# Mutating a nanobody against a DUF3107 family protein

The target is a DUF3107 family protein from Actinomycetota.

Target sequence: MSDKLKAVIQLKGTSKEYTLEIENKSNFLEEIKIAIKENDIFEFSDDEGEYAIIGASISSIEFINPEGEKKAGF

Starting nanobody (VHH), numbered sequentially along the chain: DVQLVESGGGSVQAGGSLRLSCAASGRTSSLRSVAWFRQAPGKEREFVVAIWLRIGSTSYADSVKGRFTISVDNAKDTVYLQMNSLKPEDTAVYYCAANPRYNADYSKARYWGLGTQVTVSS

Here is the predicted structure of the unmutated complex.
């Protein structure tokens, strides 16, 4: 119901981005660090599907506050 | 795959305590999160608490904060829910849910137990 905090994952060597809802930045970043350190796959899901990305392919992460993507009536 | 079995439910007077267990079997090392949900008759299932297994962070519904505590015994692949200061409104079937993927919506968990009944009399 309420808007949630989101993260945008950008991959190396491409303009491909993944956007997902996250509970909080700290929890999410620790999962990402594990995927990068262990040369592992970060698996996540949303209402539209299930996804897997290679942790080492992540180039950047942007956080979007709940009101940053949606505007009331505008 | 993973199977979840809840236990520890029962009847107790208001103000009492119960400890629920969620025993996991199968490919349990793949799990990222475990959550407890509860459902009272005629109501929608509601979130109670979740824990992120690799980092230990927890999230509690406001209605149970300070009264309920989630914990994990990795050696037994078991998650516990300690419920203190129980109230009649805590009466429900309690479900354990687990997800092998990052998803902030705990209700989308991949694995669910069959539930254990908790009844709190006034």
């Amino acid at each position: 119901m309420s808007d949630k905090l989101k993260a945008v994952i950008q991959l190396k060597g491409t303009s491909k981005e993944y956007t997902l809802e996250i509970e909080n930045k700290s929890n999410f970043l620790e999962e990402i660090k594990i995927a990068i350190k262990e040369n592992d796959i970060f698996e996540f899901s949303d209402d539209e599907g299930e996804y897997a990305i290679i942790g080492a392919s992540i180039s950047s992460i942007e956080f979007i506050n709940p009101e940053g993507e949606k505007k009331a009536g505008f | 795959d993973v199977q979840l079995v809840e236990s520890g439910g029962g009847s107790v007077q208001a103000g009492g305590s119960l400890r629920l267990s969620c025993a996991a079997s199968g490919r349990t090392s793949s799990l990222r999160s475990v959550a407890w949900f509860r459902q009272a008759p005629g109501k929608e299932r509601e979130f109670v608490v979740a824990i992120w297994l690799r980092i230990g962070s927890t999230s509690y519904a406001d209605s149970v904060k300070g009264r309920f505590t989630i914990s994990v015994d990795n050696a037994k692949d078991t998650v516990y829910l300690q419920m203190n200061s129980l109230k009649p409104e805590d009466t429900a079937v309690y479900y354990c849910a687990a997800n092998p993927r990052y998803n902030a919506d705990y209700s989308k968990a991949r694995y669910w137990g069959l539930g254990t009944q908790v009844t709190v009399s006034s």

Every structure and binding effect described here is predicted by computation, not measured.

## 1. S to N at position 59

The first mutant changes S to N at position 59, in CDR2 of the starting design, and is predicted to bind neither more strongly nor more weakly. Both side chains hydrogen-bond to the target's loop residue E23. Asparagine also rests against it, to no evident benefit, and the starting design remains the running best.

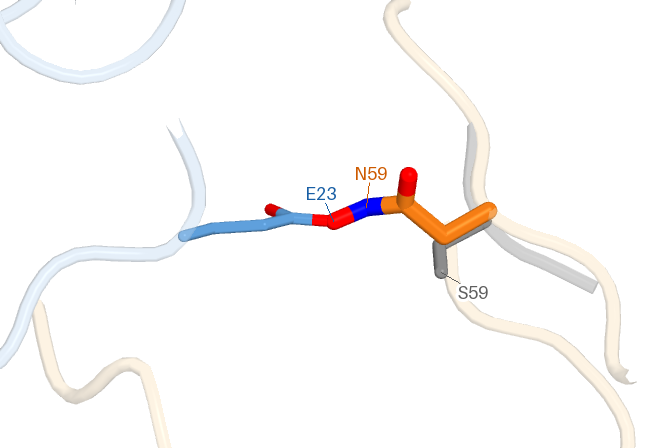
S to N at position 59 beside target E23, with the old side chain gray, the new one orange and the target's residues blue. Only one of the repeated predictions is pictured each time, with dashes for its possible hydrogen bonds; the text counts only contacts that most of the models share.

## 2. R to L at position 54

With R to L at position 54, in CDR2, the binder's predicted hold loosens greatly. Arginine forms a salt bridge with E31 and lies against I34 on the target's helix, whereas the mutant cannot be placed reliably. Leucine offers hydrophobic contact but no charge, which probably suits this acidic helix poorly. R54 stays.

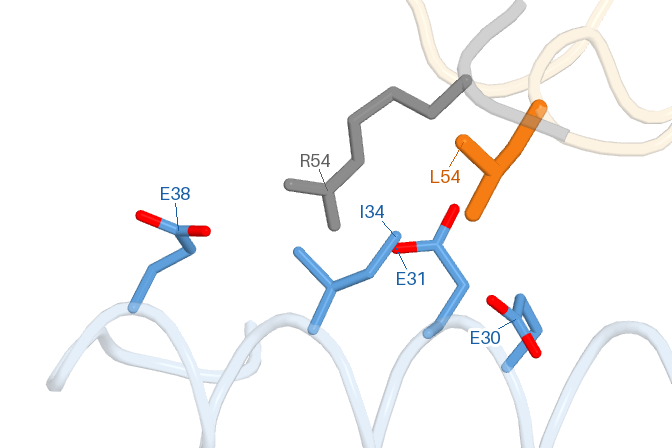
R to L at position 54, with target E30, E31, I34 and E38.

## 3. R to K at position 54 and Y to N at position 106

Substituting R to K at position 54 and Y to N at position 106, in CDR3, reduces predicted affinity. The original residues engage target E31 and I34, and target E23, respectively; the mutant's placement is too uncertain to assign contacts. Lysine preserves the charge, but this pair alone cannot show which mutation is responsible. Neither is kept.

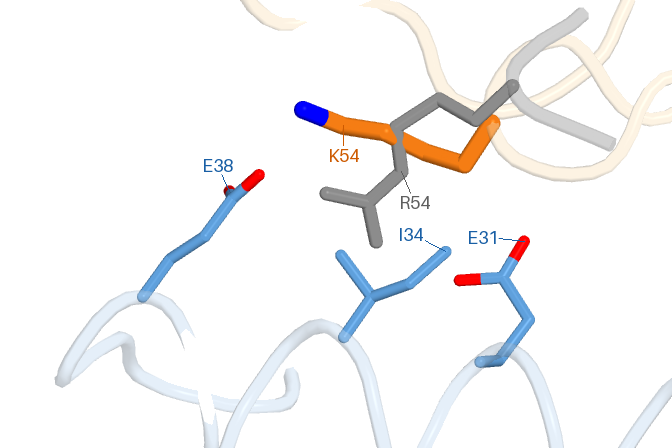
R to K at position 54, with target E31, I34 and E38.

## 4. R to L at position 101

R to L at position 101, in CDR3, is likely beneficial for binding relative to the running best. Arginine lies across target strand residues E43, F44 and E50, forming salt bridges with both glutamates. Leucine covers the same residues and adds S45, although the binder's Y102 loses a hydrogen bond to the backbone of target E23. Close packing may matter more here than charge pairing. This mutant becomes the running best.

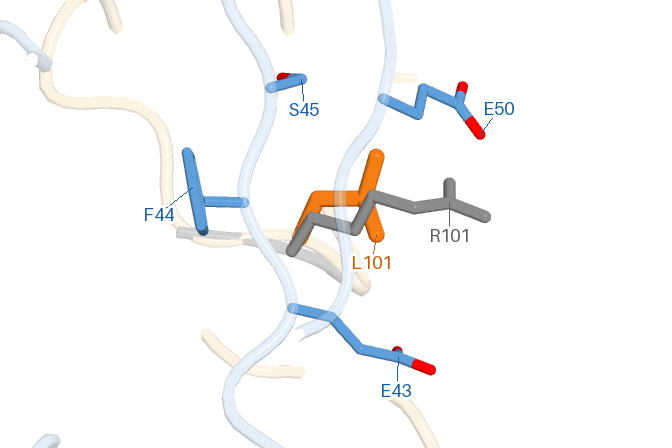
R to L at position 101, with target E43, F44, S45 and E50.

## 5. Y to L at position 102

Built from the running best, the mutant with Y to L at position 102, in CDR3, is the weaker binder in the prediction. Tyrosine sits among the target's hydrophobic L20, I22, F28, F42 and F44, hydrogen-bonds to N27, and pairs backbone to backbone with E43 and S45. Leucine keeps F28 and F42 and reaches target I32, but loses L20, I22, F44 and the bonds to N27 and S45. It probably fills this hydrophobic site less well, and Y102 stays.

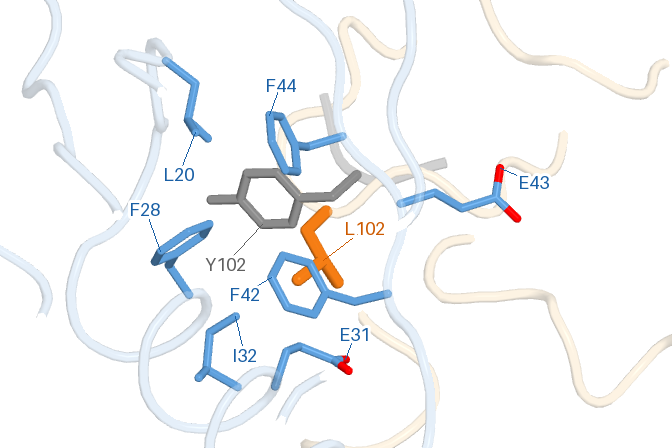
Y to L at position 102, with target L20, F28, E31, I32, F42, E43 and F44.

## 6. Y to N at position 106

With Y to N at position 106 alone, the modelled hold on the target is essentially unchanged. Tyrosine hydrogen-bonds to and rests against target E23, whereas asparagine makes no lasting contact. The binder's R54 gains a salt bridge with target D40, which may compensate. This result suggests that lysine at position 54 accounts for the loss in mutant 3. The running best keeps Y106.

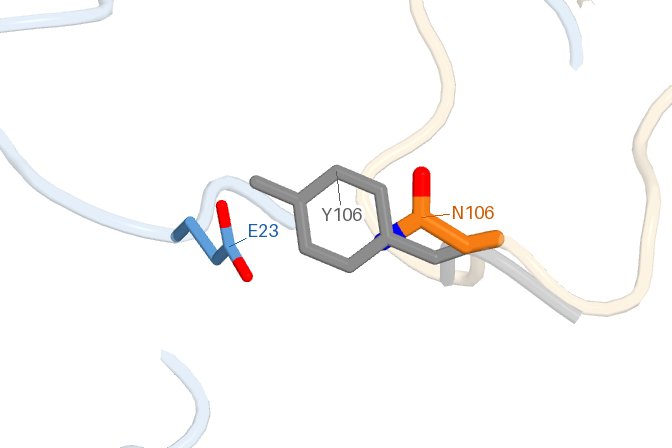
Y to N at position 106, with target E23.

## 7. W to R at position 52

The substitution of W to R at position 52, in CDR2, greatly enhances predicted affinity. Tryptophan hydrogen-bonds to target E23 and leans on N27; arginine forms a salt bridge with E23 instead. The binder's R54 trades target E31 for D40, and its Y102 regains the bond to the E23 backbone. Arginine's charge and broad hydrogen-bonding group plausibly suit this acidic surface, and the mutant becomes the running best.

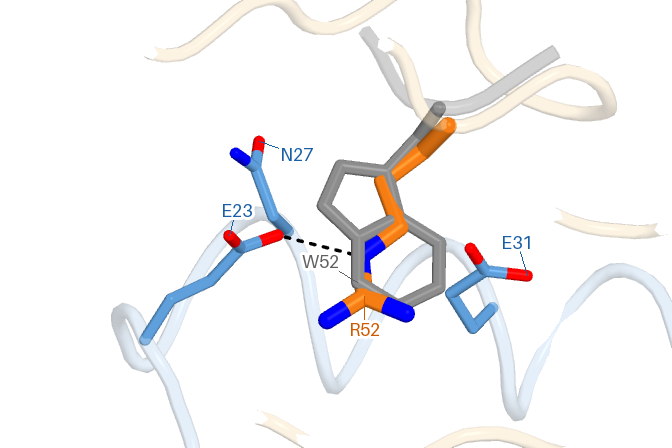
W to R at position 52, with target E23, N27 and E31.

## 8. Y to W at position 102

Y to W at position 102 is expected to be highly detrimental to binding. Tryptophan touches target E31 and F42 and keeps the backbone pairing with E43, but loses tyrosine's contacts with L20, I22, F28 and F44 and its bonds to E23 and S45. Since leucine also fares worse, the site seems to select for tyrosine's shape over hydrophobicity alone. Y102 is retained.

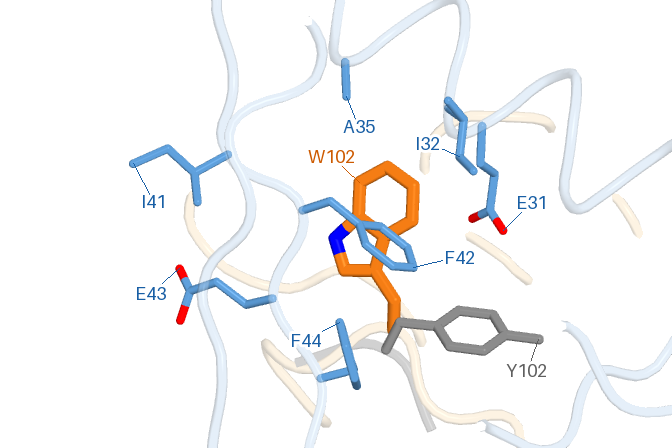
Y to W at position 102, with target E31, I32, A35, I41, F42, E43 and F44.

## 9. R to P at position 54 and N to F at position 103

This mutant combines R to P at position 54 with N to F at position 103, in CDR3, and is predicted to be much the weaker binder. Proline only grazes the target's helix, giving up arginine's salt bridges, now with E38 and D40. Phenylalanine lies against target S45 and D46 but cannot reproduce asparagine's hydrogen bonds to S45. Either loss could be responsible, and both mutations are discarded.

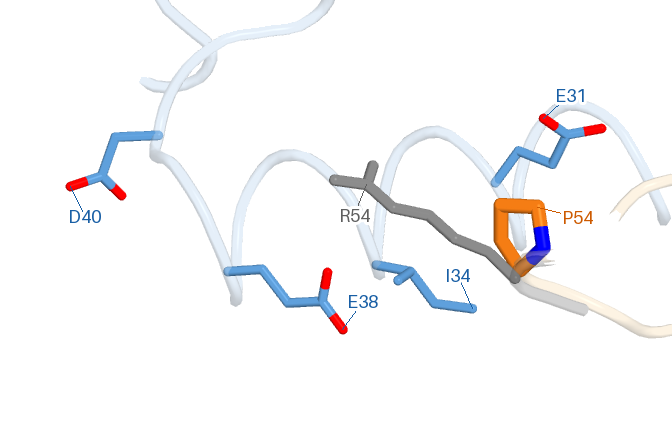
R to P at position 54, with target E31, I34, E38 and D40.

## 10. R to T at position 52

With R to T at position 52, the computed hold loosens sharply. The salt bridge with target E23 disappears, and threonine merely brushes target E31. A short, uncharged side chain presumably cannot engage these glutamates as arginine does. R52 stays.

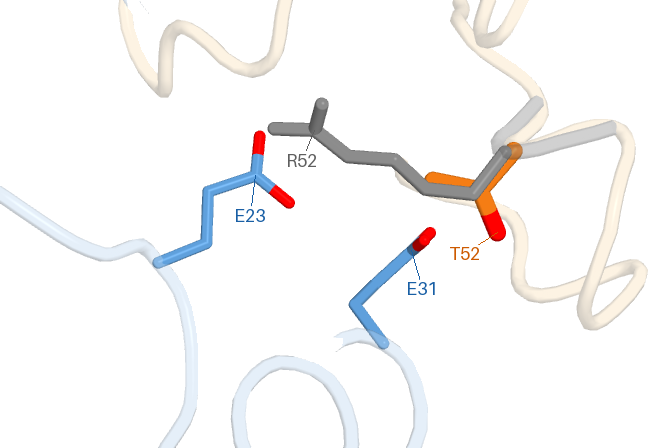
R to T at position 52, with target E23 and E31.

## 11. I to V at position 55 and L to N at position 101

Substituting I to V at position 55, in CDR2, and L to N at position 101 is about neutral for predicted affinity. Valine keeps isoleucine's contacts with target E30 and E31 but loses N27. Asparagine covers target E43, F44 and S45 and hydrogen-bonds to E50, which leucine only touches. Both mutations may be tolerated, or their effects may cancel. Neither is carried forward.

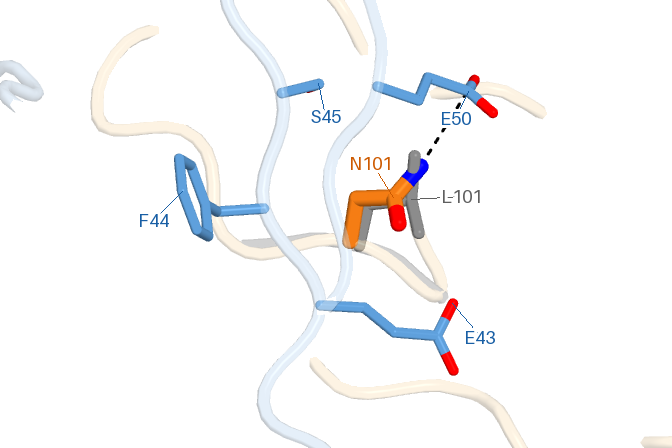
L to N at position 101, with target E43, F44, S45 and E50.

## 12. I to G at position 55

I to G at position 55 is likely detrimental to binding relative to the running best. Isoleucine rests on the target's helix at N27, E30 and E31, whereas glycine makes only glancing contact with E30 and I34. The binder's S57 also loses its hydrogen bond to target N27. Removing the side chain probably costs packing and loosens the loop, so I55 stays.

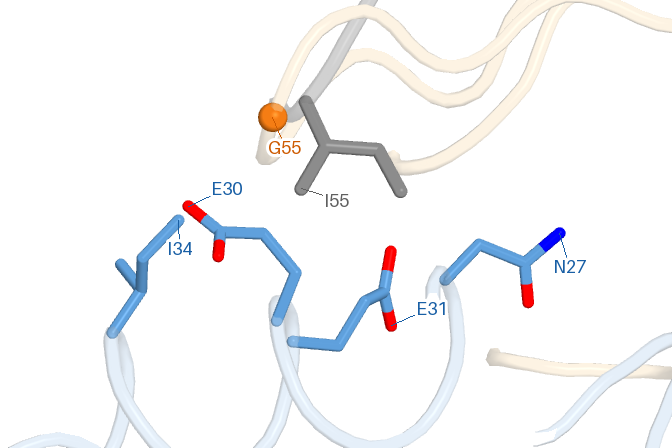
I to G at position 55, with target N27, E30, E31 and I34.

## 13. R to Y at position 32 and A to K at position 104

The mutant with R to Y at position 32, in CDR1, and A to K at position 104, in CDR3, is modelled as the stronger binder. The binder's R32 hardly reaches target D40, while tyrosine settles against target E31 and F42 and hydrogen-bonds to the backbone of I41 and E43. Lysine keeps alanine's contacts with target E21 and I22 but brings its charge near the similarly positive target K4. The binder's R54 loses its bridge to target D40.

The contacts make tyrosine the more plausible source of the gain, but neither mutation is tested alone. Both enter the running best.

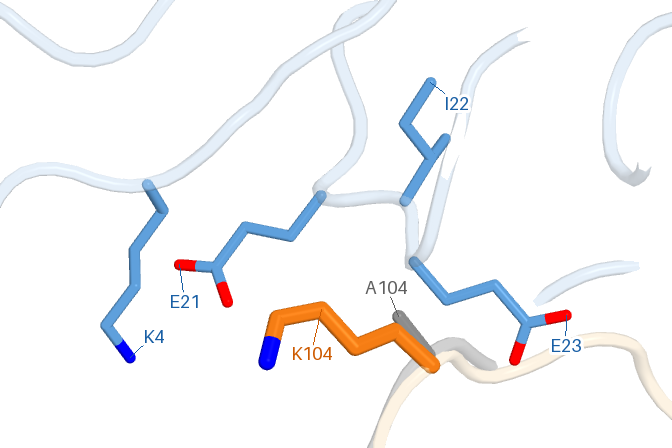
A to K at position 104, with target K4, E21, I22 and E23.

## 14. Y to T at position 106

With Y to T at position 106, the predicted hold loosens greatly. Tyrosine's hydrogen bond to target E23 is lost, threonine finds no persistent partner, and the binder sits differently on the target. Asparagine loses the same bond at no evident cost in mutant 6, so that bond alone does not explain the result. Threonine's branched shape or the intervening mutations may matter. Y106 stays.

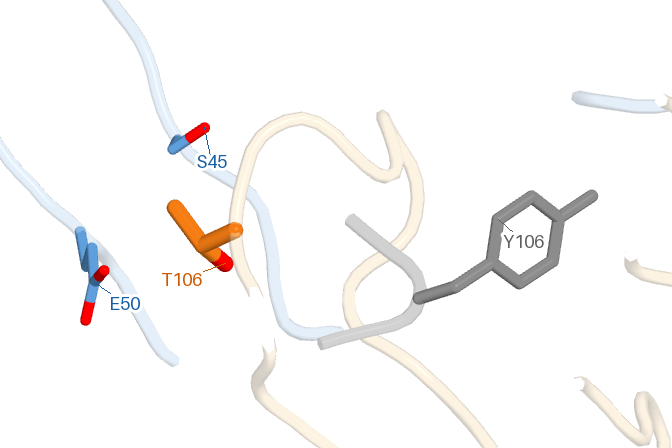
Y to T at position 106, with target S45 and E50 and the earlier binder superposed on the mutant's pose.

## 15. I to R at position 55

The substitution of I to R at position 55 severely reduces predicted affinity. Isoleucine lies against target N27, E30 and E31, but with arginine no dependable binding arrangement emerges. Although the nearby glutamates might seem to invite a positive charge, this position appears to prefer a compact, nonpolar side chain. I55 is retained.

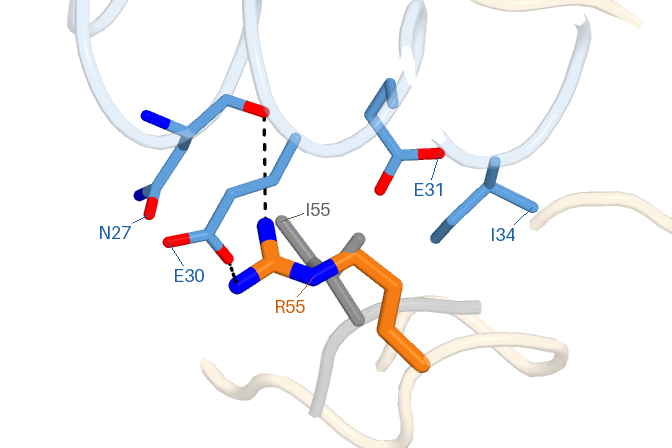
I to R at position 55, with target N27, E30, E31 and I34.

## 16. R to K at position 52

R to K at position 52 is expected to be strongly detrimental to binding. Lysine preserves the salt bridge with target E23, while the binder's Y32 loses its hydrogen bond to the backbone of target E43. These contacts hardly explain so large an effect, which suggests that arginine's flat guanidinium group matters beyond its charge. R52 stays.

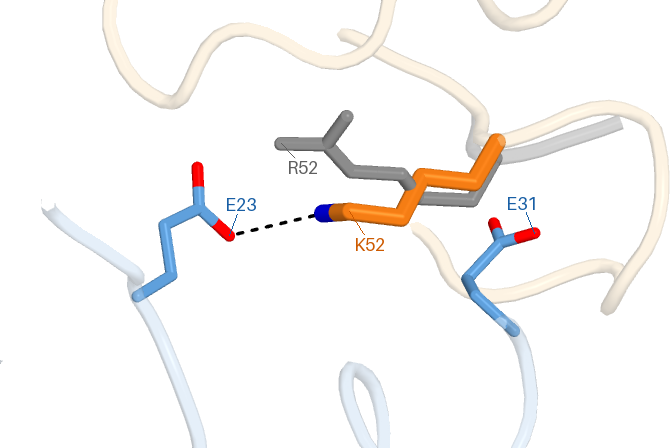
R to K at position 52, with target E23 and E31.

## 17. L to Y at position 101

Built from the running best, the mutant with L to Y at position 101 is the stronger binder in the prediction. Tyrosine covers target E43, F44, S45 and E50, as leucine does, and adds a hydrogen bond to E50. Asparagine makes such a bond in mutant 11 without a net gain, so the benefit may come from combining it with a flat ring against the strands. This mutant becomes the running best.

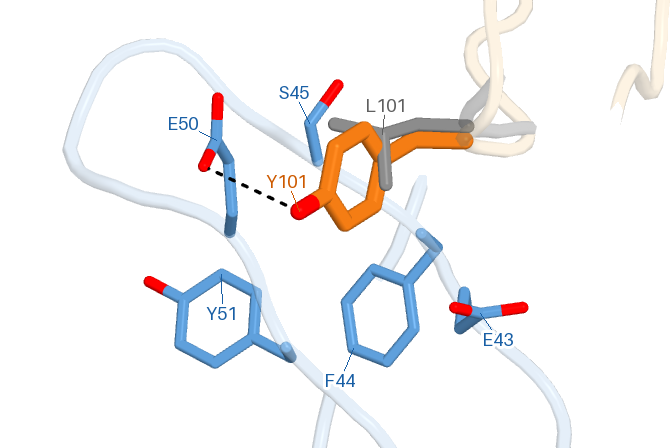
L to Y at position 101, with target E43, F44, S45, E50 and Y51.

## 18. Y to W at position 101

With Y to W at position 101, the modelled hold loosens markedly. Tryptophan touches the same target residues but makes no hydrogen bond to E50. Leucine also lacks that bond and is tolerated, so the bulkier ring probably fits poorly as well. Y101 stays.

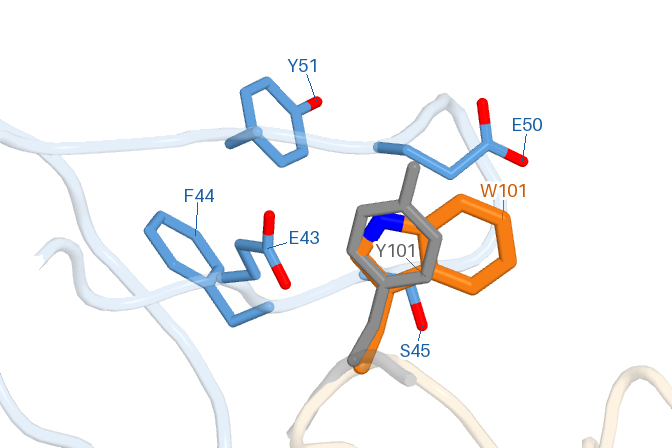
Y to W at position 101, with target E43, F44, S45, E50 and Y51.

## The final design and what the target favors

The best design overall is mutant 17, which has a confidently modelled interface and is predicted to bind far better than the start. It carries R to Y at position 32, W to R at position 52, R to Y at position 101 and A to K at position 104.

Final sequence: DVQLVESGGGSVQAGGSLRLSCAASGRTSSLYSVAWFRQAPGKEREFVVAIRLRIGSTSYADSVKGRFTISVDNAKDTVYLQMNSLKPEDTAVYYCAANPYYNKDYSKARYWGLGTQVTVSS

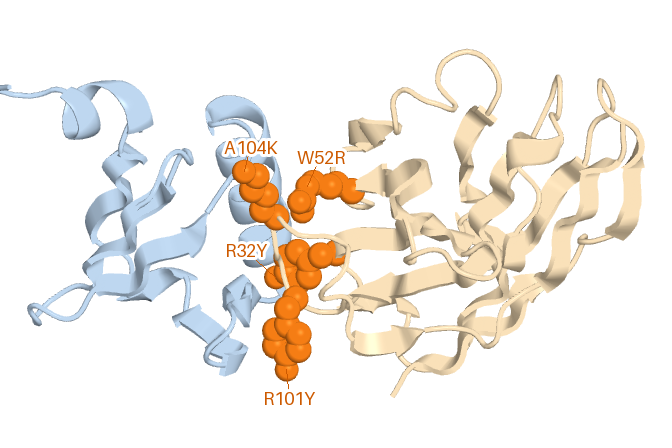
The final complex, with the target pale blue, the binder pale orange and the side chains that differ from the start as orange spheres.

The predictions favor tyrosines along the target's strands. The binder's Y102 fills the hydrophobic site formed by target L20, I22, F28, F42 and F44, and its backbone pairs with E43 and S45. On either side, binder Y101 bonds to target E50 and binder N103 to target S45. Binder Y32 bonds to the target's E43 backbone, though its contribution cannot be separated from that of binder K104.

Against the acidic helix, the predictions favor arginine at binder positions 52 and 54, which in the final model form salt bridges with target E31 and E38, respectively. Between them and S57, binder position 55 suits a compact, nonpolar residue such as isoleucine.

They disfavor lysine or threonine at binder position 52, replacing arginine at 54, glycine or arginine at 55, tryptophan at 101 or 102, leucine at 102 and threonine at 106. Although the target is acidic, positive charge appears to help only where the side chain's shape also fits.